Researcher: The target is a SPOR domain-containing protein from Rhodobacterales, possibly a single domain of it: PQTSSLDRPYIQIGIFSVEANANRTAQMMRDADLSPIVHEQSSSGRTFWRVVIGPAQTSAERNRMRETVRGLGFTDAYFVTN

The starting binder is an antibody Fv with these heavy and light chains: VH: DVQLQESGPSLVKPSQTLSLTCSVTGDSIIFNGSSWIRKFPGNRLEYMGYVDLDGDTSYNPSLKSRISITRDTSKNQYYLDLNSVTTEDTATYYCANVPLSYWGQGTLVTVSA VL: DIVLTQSPATLSVTPGNSVSLSCRASQSVSSDLHWYQQKSHESPRLLIKYASTRESGIPSRFRGRGRGTRFRLSINSVETEDFGMYFCQQSSSDLETFGGGTKLEIK

Predicted complex (target, then binder):
């Protein structure tokens, strides 16, 4: 396996229209010893915040991270490039 | 709710580029990436690739030399270009949003002289 | 590539009876295994995500189980609208892959 070159090494937790909700979600990830990043982005004139965790180094690590996130209630989390 | 619709030519000649458009409408999915999947005659499904909101891609290695997936965020459209097609590229092409909960209706593309 | 092997290839059943479909992965996919139904001339329809979670609107007669390399989809009391193709799909690796399908047909 390409342990250091996953194409999608991050897991997206959620997309939020309110920054405070993204920051609260990021704190939940930190409390679970995950490495959250909050991206402020715009698309079609709308500002949103994406919360992702990572990067993972291996598929096994990425799967474990997703299992943790699903256990916290984020059942739609999926793998993303950044 | 989200709706996806593929469009493009249904017939492409060998050696040419197959070009398809996925138009996405709906409440909230414009923030998610998009994938292309194709179904060959005989019911085999093949994941072709993915593009995220920032335009970064992840391609099936078997297609990497010939495939390009791009997007236009102002139009909520995603594009598939597959270069140098052969008759083996005849398939029904689907776009889907991630996770693969929403699929377009699919468009049959036949590659024939 | 992670290979998904579905069995049986074809399953004939009388409506009202229950069936179980198998999907086996060549390596662990944890719980990143999803099930789809596809009827003739239609798009695939997501039934079960992450091994056991039913997608919204999917009848409770569909149940998924499994983890690692062995997964099953059960359909209790098959109804006439359930006939068609069933595919498993893994999203554990960057290259997502599908199984070859099981055709569920009327006996």
């Amino acid at each position: 396996p390409q342990t250091s070159s996953l194409d999608r090494p991050y897991i997206q937790i959620g997309i939020f229209s309110v920054e405070a909700n993204a920051n609260r979600t990021a704190q939940m990830m930190r409390d679970a010893d995950l490495s959250p990043i909050v991206h402020e982005q715009s698309s079609s004139g709308r500002t949103f915040w994406r919360v992702v965790i990572g990067p993972a180094q291996t598929s096994a690590e990425r799967n474990r991270m997703r299992e943790t996130v699903r256990g916290l209630g984020f059942t739609d989390a999926y793998f993303v490039t950044n | 709710d989200v709706q996806l619709q593929e469009s493009g030519p249904s017939l492409v000649k060998p050696s040419q580029t197959l070009s398809l458009t996925c138009s996405v409408t709906g409440d909230s999915i414009i923030f998610n990436g998009s994938s292309w999947i194709r179904k060959f005659p005989g019911n085999r499904l093949e994941y072709m690739g993915y593009v995220d909101l920032d335009g970064d891609t992840s391609y099936n290695p078997s297609l990497k030399s010939r495939i390009s997936i791009t997007r236009d965020t102002s139009k909520n459209q995603y594009y598939l270009d597959l270069n140098s097609v052969t008759t083996e590229d005849t398939a029904t092409y689907y776009c889907a949003n991630v996770p693969l909960s929403y699929w377009g209706q699919g468009t049959l593309v036949t590659v024939s002289a | 590539d992670i290979v998904l092997t579905q069995s049986p290839a074809t399953l004939s059943v009388t409506p009202g009876n229950s069936v179980s479909l198998s999907c086996r992965a060549s390596q662990s996919v944890s719980s990143d295994l999803h099930w789809y139904q596809q009827k003739s001339h239609e798009s695939p329809r997501l039934l079960i995500k992450y091994a056991s979670t039913r997608e919204s609107g999917i009848p409770s007669r569909f149940r998924g189980r499994g983890r690692g390399t062995r997964f099953r989809l059960s359909i209790n009391s098959v109804e006439t609208e359930d006939f068609g193709m069933y595919f498993c799909q893994q999203s554990s690796s960057d290259l997502e892959t599908f199984g070859g399908g099981t055709k569920l047909e009327i006996k």

Where does it sit?

Modeller: All structures and binding outcomes here are computed predictions, with no assay behind them. Numbering is sequential along each chain; binder residues are marked heavy or light, and the rest are the target's.

The light chain faces a target helix carrying Arg62, Asn63, Arg66, Glu67 and Arg70. The heavy chain covers strand residues including Gln41, Phe48 and Tyr78, plus the loop residues Thr81 and Asn82. Both chains meet the loop holding Asp7 and Arg8.

Researcher: How's binding affected by heavy p.Pro99Ser + light p.Tyr50Thr + light p.Ser91Thr?

Modeller: It isn't, really, in the prediction, so the parent sequence stays. In CDR-H3, heavy Ser99 gives up proline's packing on Tyr78. In CDR-L2, light Thr50 still reaches Arg70 but loses tyrosine's contact with Arg66 and its hydrogen bond to the Ala77 backbone. Light Thr91 only grazes Arg66 and Phe79. Heavy Leu53 gains Arg50, but the contacts don't readily explain why the losses cost so little.

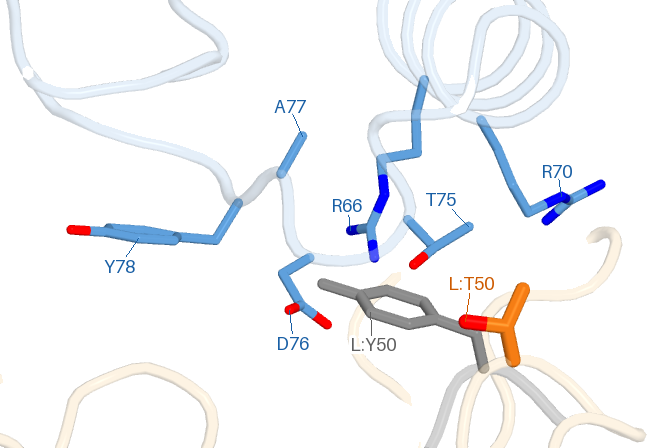
Light p.Tyr50Thr near target Arg66, Arg70 and Ala77, with the old side chain gray, the new one orange and target residues blue. Dashes in these pictures mark polar contacts in a single prediction; the text counts only contacts that most of the models share.

Researcher: Does light p.Ser92Gln + light p.Asp94Tyr make the association with the target less stable?

Modeller: Yes, it is predicted to become less stable, and no reliable pose emerges. In the parent's CDR-L3, light Ser92 hydrogen-bonds to Arg62 and Asn63. Light Asp94 forms a salt bridge with Arg62 and hydrogen-bonds to the backbone of Asp7 and Arg8. Tyrosine lacks the charge and both replacements are bulkier, so either could disturb this network.

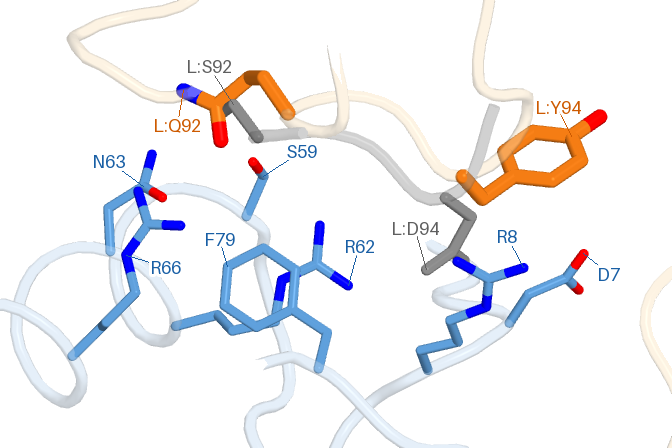
Light p.Asp94Tyr and light p.Ser92Gln near target Asp7, Arg8, Arg62 and Asn63.

Researcher: Is it true that heavy p.Gly33Asp + heavy p.Asp56Glu + light p.Ser30Gly would leave binding unaffected?

Modeller: No, predicted binding drops, and the binder's placement becomes uncertain. In the parent, heavy Asp56 in CDR-H2 lies against Thr81 and hydrogen-bonds to Asn82, a fit that longer glutamate may upset. Light Gly30 has no hydroxyl to keep serine's bond to Glu67. Heavy Gly33 has no lasting contact, though aspartate there could strain CDR-H1. Their effects can't be separated.

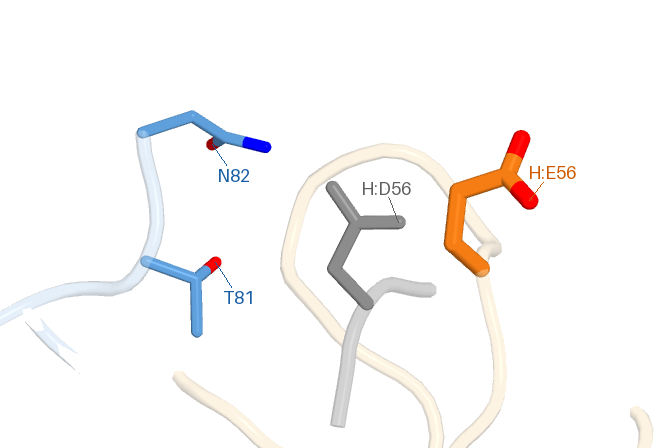
Heavy p.Asp56Glu beside target Thr81 and Asn82.

Researcher: How's binding affected by light p.Ser93Ala + light p.Asp94Glu?

Modeller: Negatively, by the prediction, with no dependable pose. Light Ser93 only brushes Arg8 and Arg62, which makes position 94 the likelier cause. Glutamate keeps the charge but adds a carbon, so the bonds to the Asp7 and Arg8 backbone may need aspartate's exact reach. An effect of alanine on the loop remains possible.

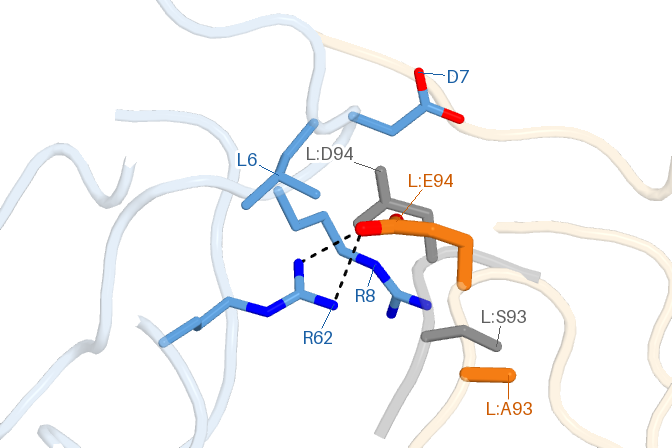
Light p.Asp94Glu and light p.Ser93Ala near target Leu6, Asp7, Arg8 and Arg62.

Researcher: Does heavy p.Phe31Ser + light p.Asp94Ser + light p.Glu96Gln make the association less stable?

Modeller: Yes, modelled stability falls, and the pose is unresolved. The light changes remove two negative charges, those pairing Asp94 with Arg62 and Glu96 with Arg8. Heavy Ser31 also lacks the ring that rests on Ser43. Leaving two arginines without those partners is a plausible cause.

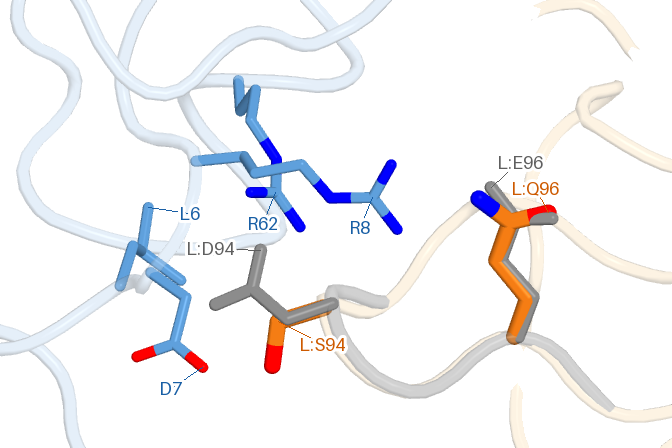
Light p.Asp94Ser and light p.Glu96Gln, overlaid on the parent's pose, near target Asp7, Arg8 and Arg62.

Researcher: Is it true that heavy p.Asp54Leu + light p.Asp32Glu + light p.Asp94His would leave binding unaffected?

Modeller: No, binding is expected to drop, and no trustworthy pose appears. Leucine can't make heavy Asp54's hydrogen bonds to Gln41 and Asn82. Light Glu32 keeps the charge that pairs with Arg66, whereas histidine takes away light Asp94's. Four different replacements at light 94 now coincide with a lost pose, although none comes alone.

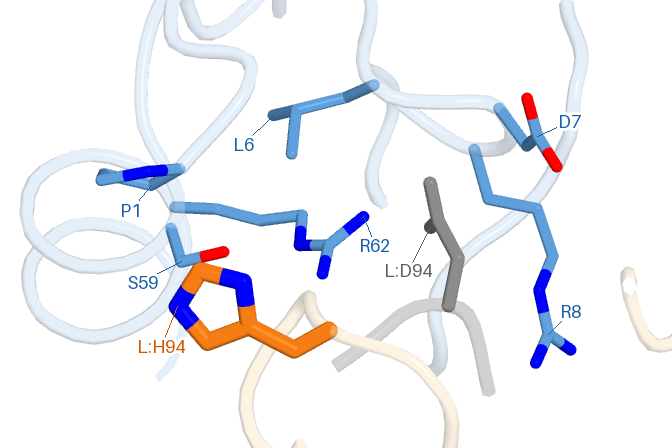
Light p.Asp94His, overlaid on the parent's pose, near target Asp7, Arg8 and Arg62.

Researcher: How's binding affected by heavy p.Asp52His + light p.Ser31Leu + light p.Asp32His?

Modeller: The predicted effect is negative, with the binding position left in doubt. In the parent, heavy Asp52 hydrogen-bonds to Thr81. In CDR-L1, light Ser31 bonds to Arg66 and Glu67, and light Asp32 forms a salt bridge with Arg66. Leucine and a largely neutral histidine probably suit that charged helix poorly.

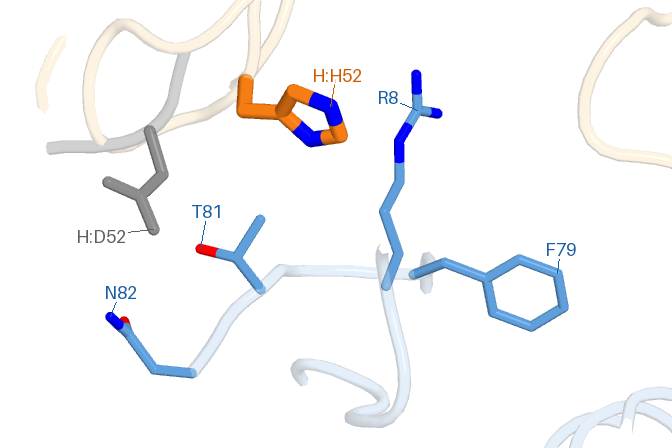
Heavy p.Asp52His near target Arg8, Phe79, Thr81 and Asn82.

Researcher: Does heavy p.Asp54Leu + heavy p.Tyr59Ala make the association less stable?

Modeller: No, computed stability is about the same, and the parent sequence is kept. Heavy Leu54 trades the bonds to Gln41 and Asn82 for packing on Arg50, while heavy Leu53 shifts from Phe48 to Ile15 and Arg50. Heavy Ala59 loses only a faint touch on Asp7. This patch seems to accept polar or nonpolar contact, which points to the light changes as the trouble in the earlier Leu54 variant.

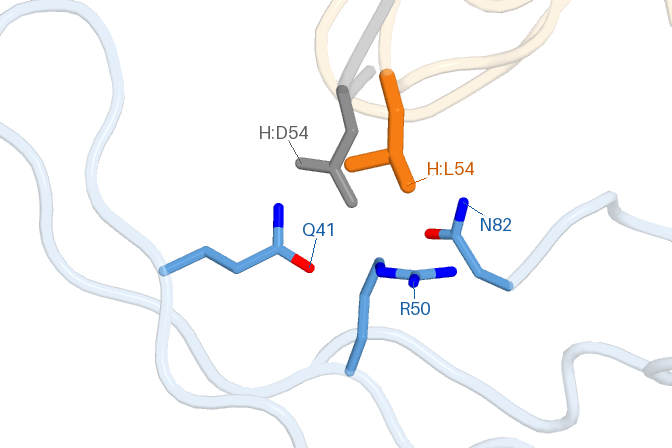
Heavy p.Asp54Leu near target Gln41, Arg50 and Asn82.

Researcher: Is it true that heavy p.Phe31Tyr + heavy p.Ser58Tyr would leave binding unaffected?

Modeller: No, predicted binding rises, and this variant becomes the parent sequence. Heavy Tyr58 loses serine's hydrogen bond to Asp7 but still packs on Asp7 and Arg8, where a ring may cover more surface. Heavy Tyr31 leaves Ser43 and finds no steady partner. Elsewhere, light Ser91 gains hydrogen bonds to Arg66, so the benefit may be partly indirect.

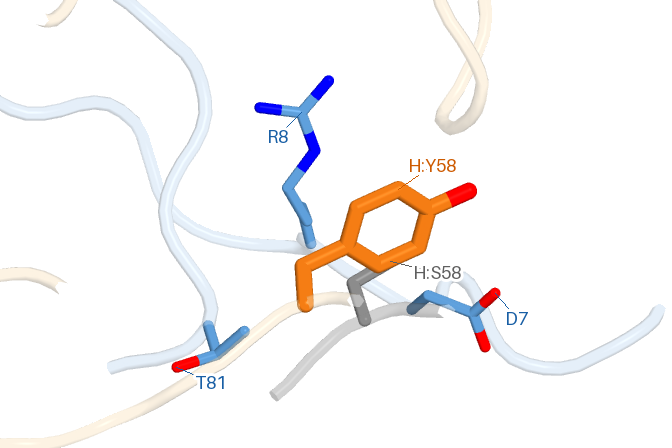
Heavy p.Ser58Tyr near target Asp7, Arg8 and Thr81.

Researcher: How's binding affected by heavy p.Leu53Asp + light p.Glu96Pro?

Modeller: Very negatively, in the prediction, and no clear pose remains. Heavy Leu53 packs on Phe48 in the parent, and aspartate would put a charge against that nonpolar ring. Proline removes light Glu96's salt bridge with Arg8 and may distort CDR-L3. Either could account for it.

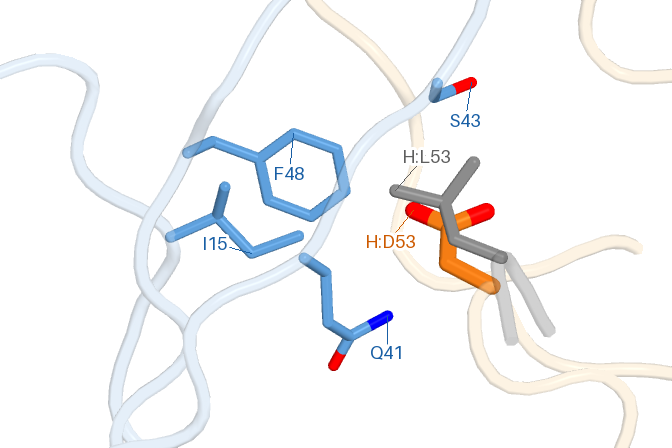
Heavy p.Leu53Asp, overlaid on the parent's pose, near target Ile15, Gln41 and Phe48.

Researcher: Does light p.Asp32Glu + light p.Ser91Asp make the association less stable?

Modeller: No, it is modelled as more stable, and both changes enter the parent sequence. Light Asp32 pairs only with Arg66, while the longer Glu32 reaches both Arg66 and Arg70 and packs on Asn63. Light Asp91 replaces serine's hydrogen bonds to Arg66 with a salt bridge. The added charge pairing apparently outweighs lost hydrogen bonds from light Ser30 to Glu67 and light Tyr50 to Ala77.

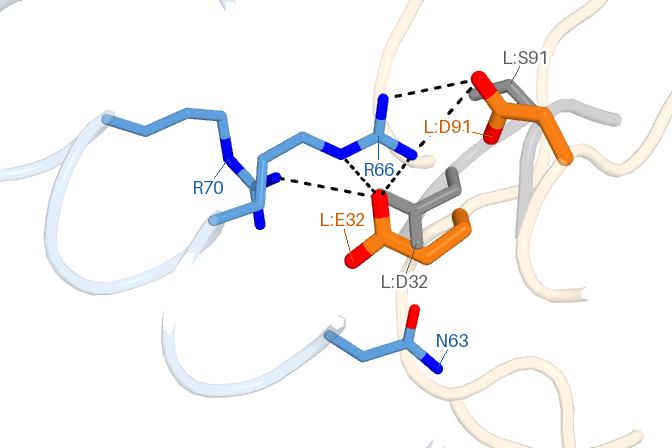
Light p.Asp32Glu and light p.Ser91Asp beside target Asn63, Arg66 and Arg70.

Researcher: Is it true that heavy p.Tyr31Leu + light p.Tyr50Glu + light p.Asp91Lys would leave binding unaffected?

Modeller: No, computed binding drops. Light Lys91 loses the salt bridge to Arg66 and merely grazes Phe79; a positive charge probably fits badly near that arginine. Light Glu50 keeps packing on Arg70 but loses Arg66, and forms no salt bridge despite its charge. Heavy 31 just brushes Ile15 as either residue, so the light changes look more responsible.

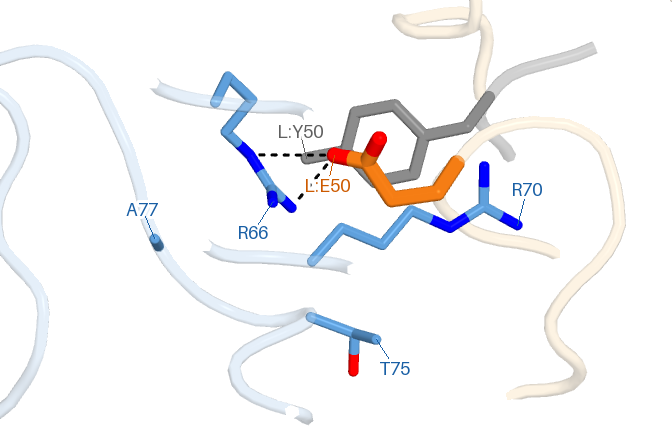
Light p.Tyr50Glu near target Arg66, Arg70 and Ala77.

Researcher: How's binding affected by heavy p.Tyr50Asp + heavy p.Pro99Leu + light p.Val29Ile?

Modeller: Very positively, according to the prediction, and all three join the parent sequence. Heavy Asp50 turns tyrosine's packing on Arg8 into a salt bridge. Heavy Leu99 packs on Asp76 and Tyr78, which proline only skims in the previous parent. Light 29 stays in marginal contact with Asn63. New hydrogen bonds also link heavy Asp54 to Gln41, light Ser30 to Asn63 and light Tyr50 to Arg66. The two heavy changes are the likeliest contributors, though neither is isolated.

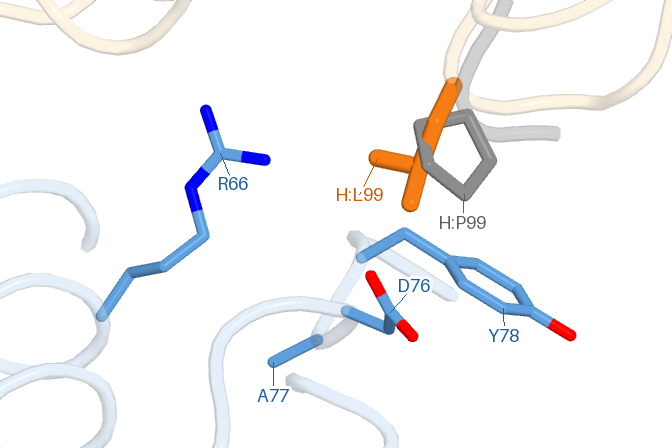
Heavy p.Pro99Leu near target Asp76, Ala77 and Tyr78.

Researcher: Does heavy p.Tyr31Lys + heavy p.Leu53Val + light p.Tyr50Ile make the association less stable?

Modeller: Yes, much less stable in the prediction. In this parent, heavy Tyr31 hydrogen-bonds to Arg46 and packs on Phe48; lysine loses both and sets a positive charge beside Arg46. Heavy Ile30 also loses Ser43 and Arg46. Heavy Val53 keeps Arg50 but swaps Ile15 for Phe48. Light Ile50 loses Arg66, but so does threonine in a variant with little predicted cost, so I suspect the charge repulsion most.

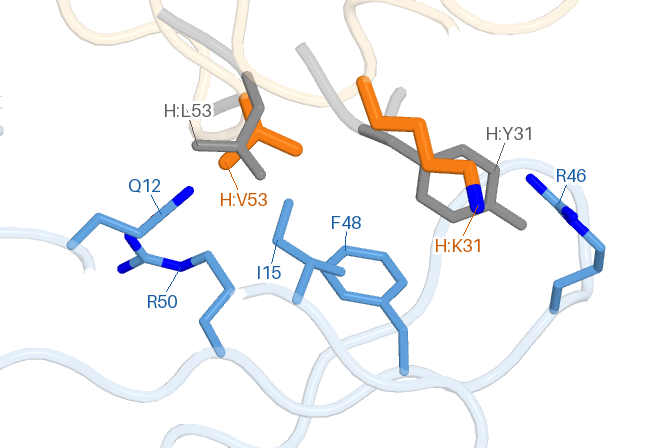
Heavy p.Leu53Val and heavy p.Tyr31Lys near target Ile15, Arg46, Phe48 and Arg50.

Researcher: Is it true that heavy p.Tyr58Ser + light p.Glu32Asp would leave binding unaffected?

Modeller: No, predicted binding falls when these two starting residues return. Heavy Ser58 regains its hydrogen bond to Asp7 but stops covering Arg8. Light Asp32 holds Arg66 and bonds to Asn63, yet falls short of Arg70. A new salt bridge from heavy Asp52 to Arg8 doesn't make up the difference. That suggests the longer side chains help, at one position or both.

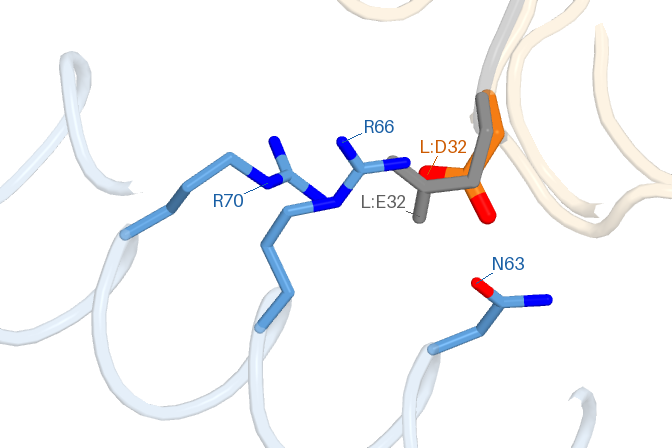
Light p.Glu32Asp beside target Asn63, Arg66 and Arg70.

Researcher: Which design comes out best overall?

Modeller: The one carrying heavy p.Phe31Tyr + p.Tyr50Asp + p.Ser58Tyr + p.Pro99Leu and light p.Val29Ile + p.Asp32Glu + p.Ser91Asp. Its interface is confidently modelled, and it is predicted to bind far better than the start.

Its sequence is: VH: DVQLQESGPSLVKPSQTLSLTCSVTGDSIIYNGSSWIRKFPGNRLEYMGDVDLDGDTYYNPSLKSRISITRDTSKNQYYLDLNSVTTEDTATYYCANVLLSYWGQGTLVTVSA VL: DIVLTQSPATLSVTPGNSVSLSCRASQSISSELHWYQQKSHESPRLLIKYASTRESGIPSRFRGRGRGTRFRLSINSVETEDFGMYFCQQDSSDLETFGGGTKLEIK

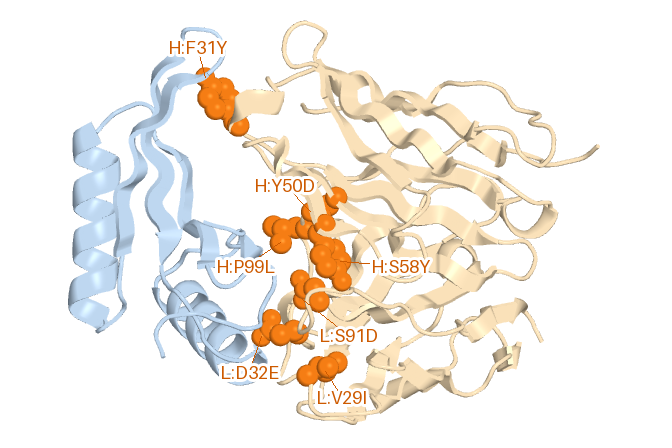
The whole final complex, with the target pale blue, the binder pale orange and side chains that differ from the start as orange spheres.

Researcher: What does this target want from a binder?

Modeller: The predictions favor acidic side chains of the right length facing its arginines: heavy Asp50 at Arg8, light Asp91 at Arg66, light Glu32 spanning Arg66 and Arg70, and light Asp94 at Arg8, Arg62 and the loop backbone. Small polar light residues 30, 31 and 92 add hydrogen bonds along the helix.

They also favor tyrosines at heavy 31 against Arg46 and Phe48, heavy 58 over Asp7 and Arg8, and light 50 along Arg66 and Arg70. Leucine suits heavy 53 by Ile15 and Arg50, and heavy 99 by Tyr78. Heavy 54 appears more tolerant.

They disfavor lysine near Arg46 or Arg66, aspartate at heavy 53, and replacing light Asp94 or Glu96. Since changes always come in groups, each single-position preference remains an inference.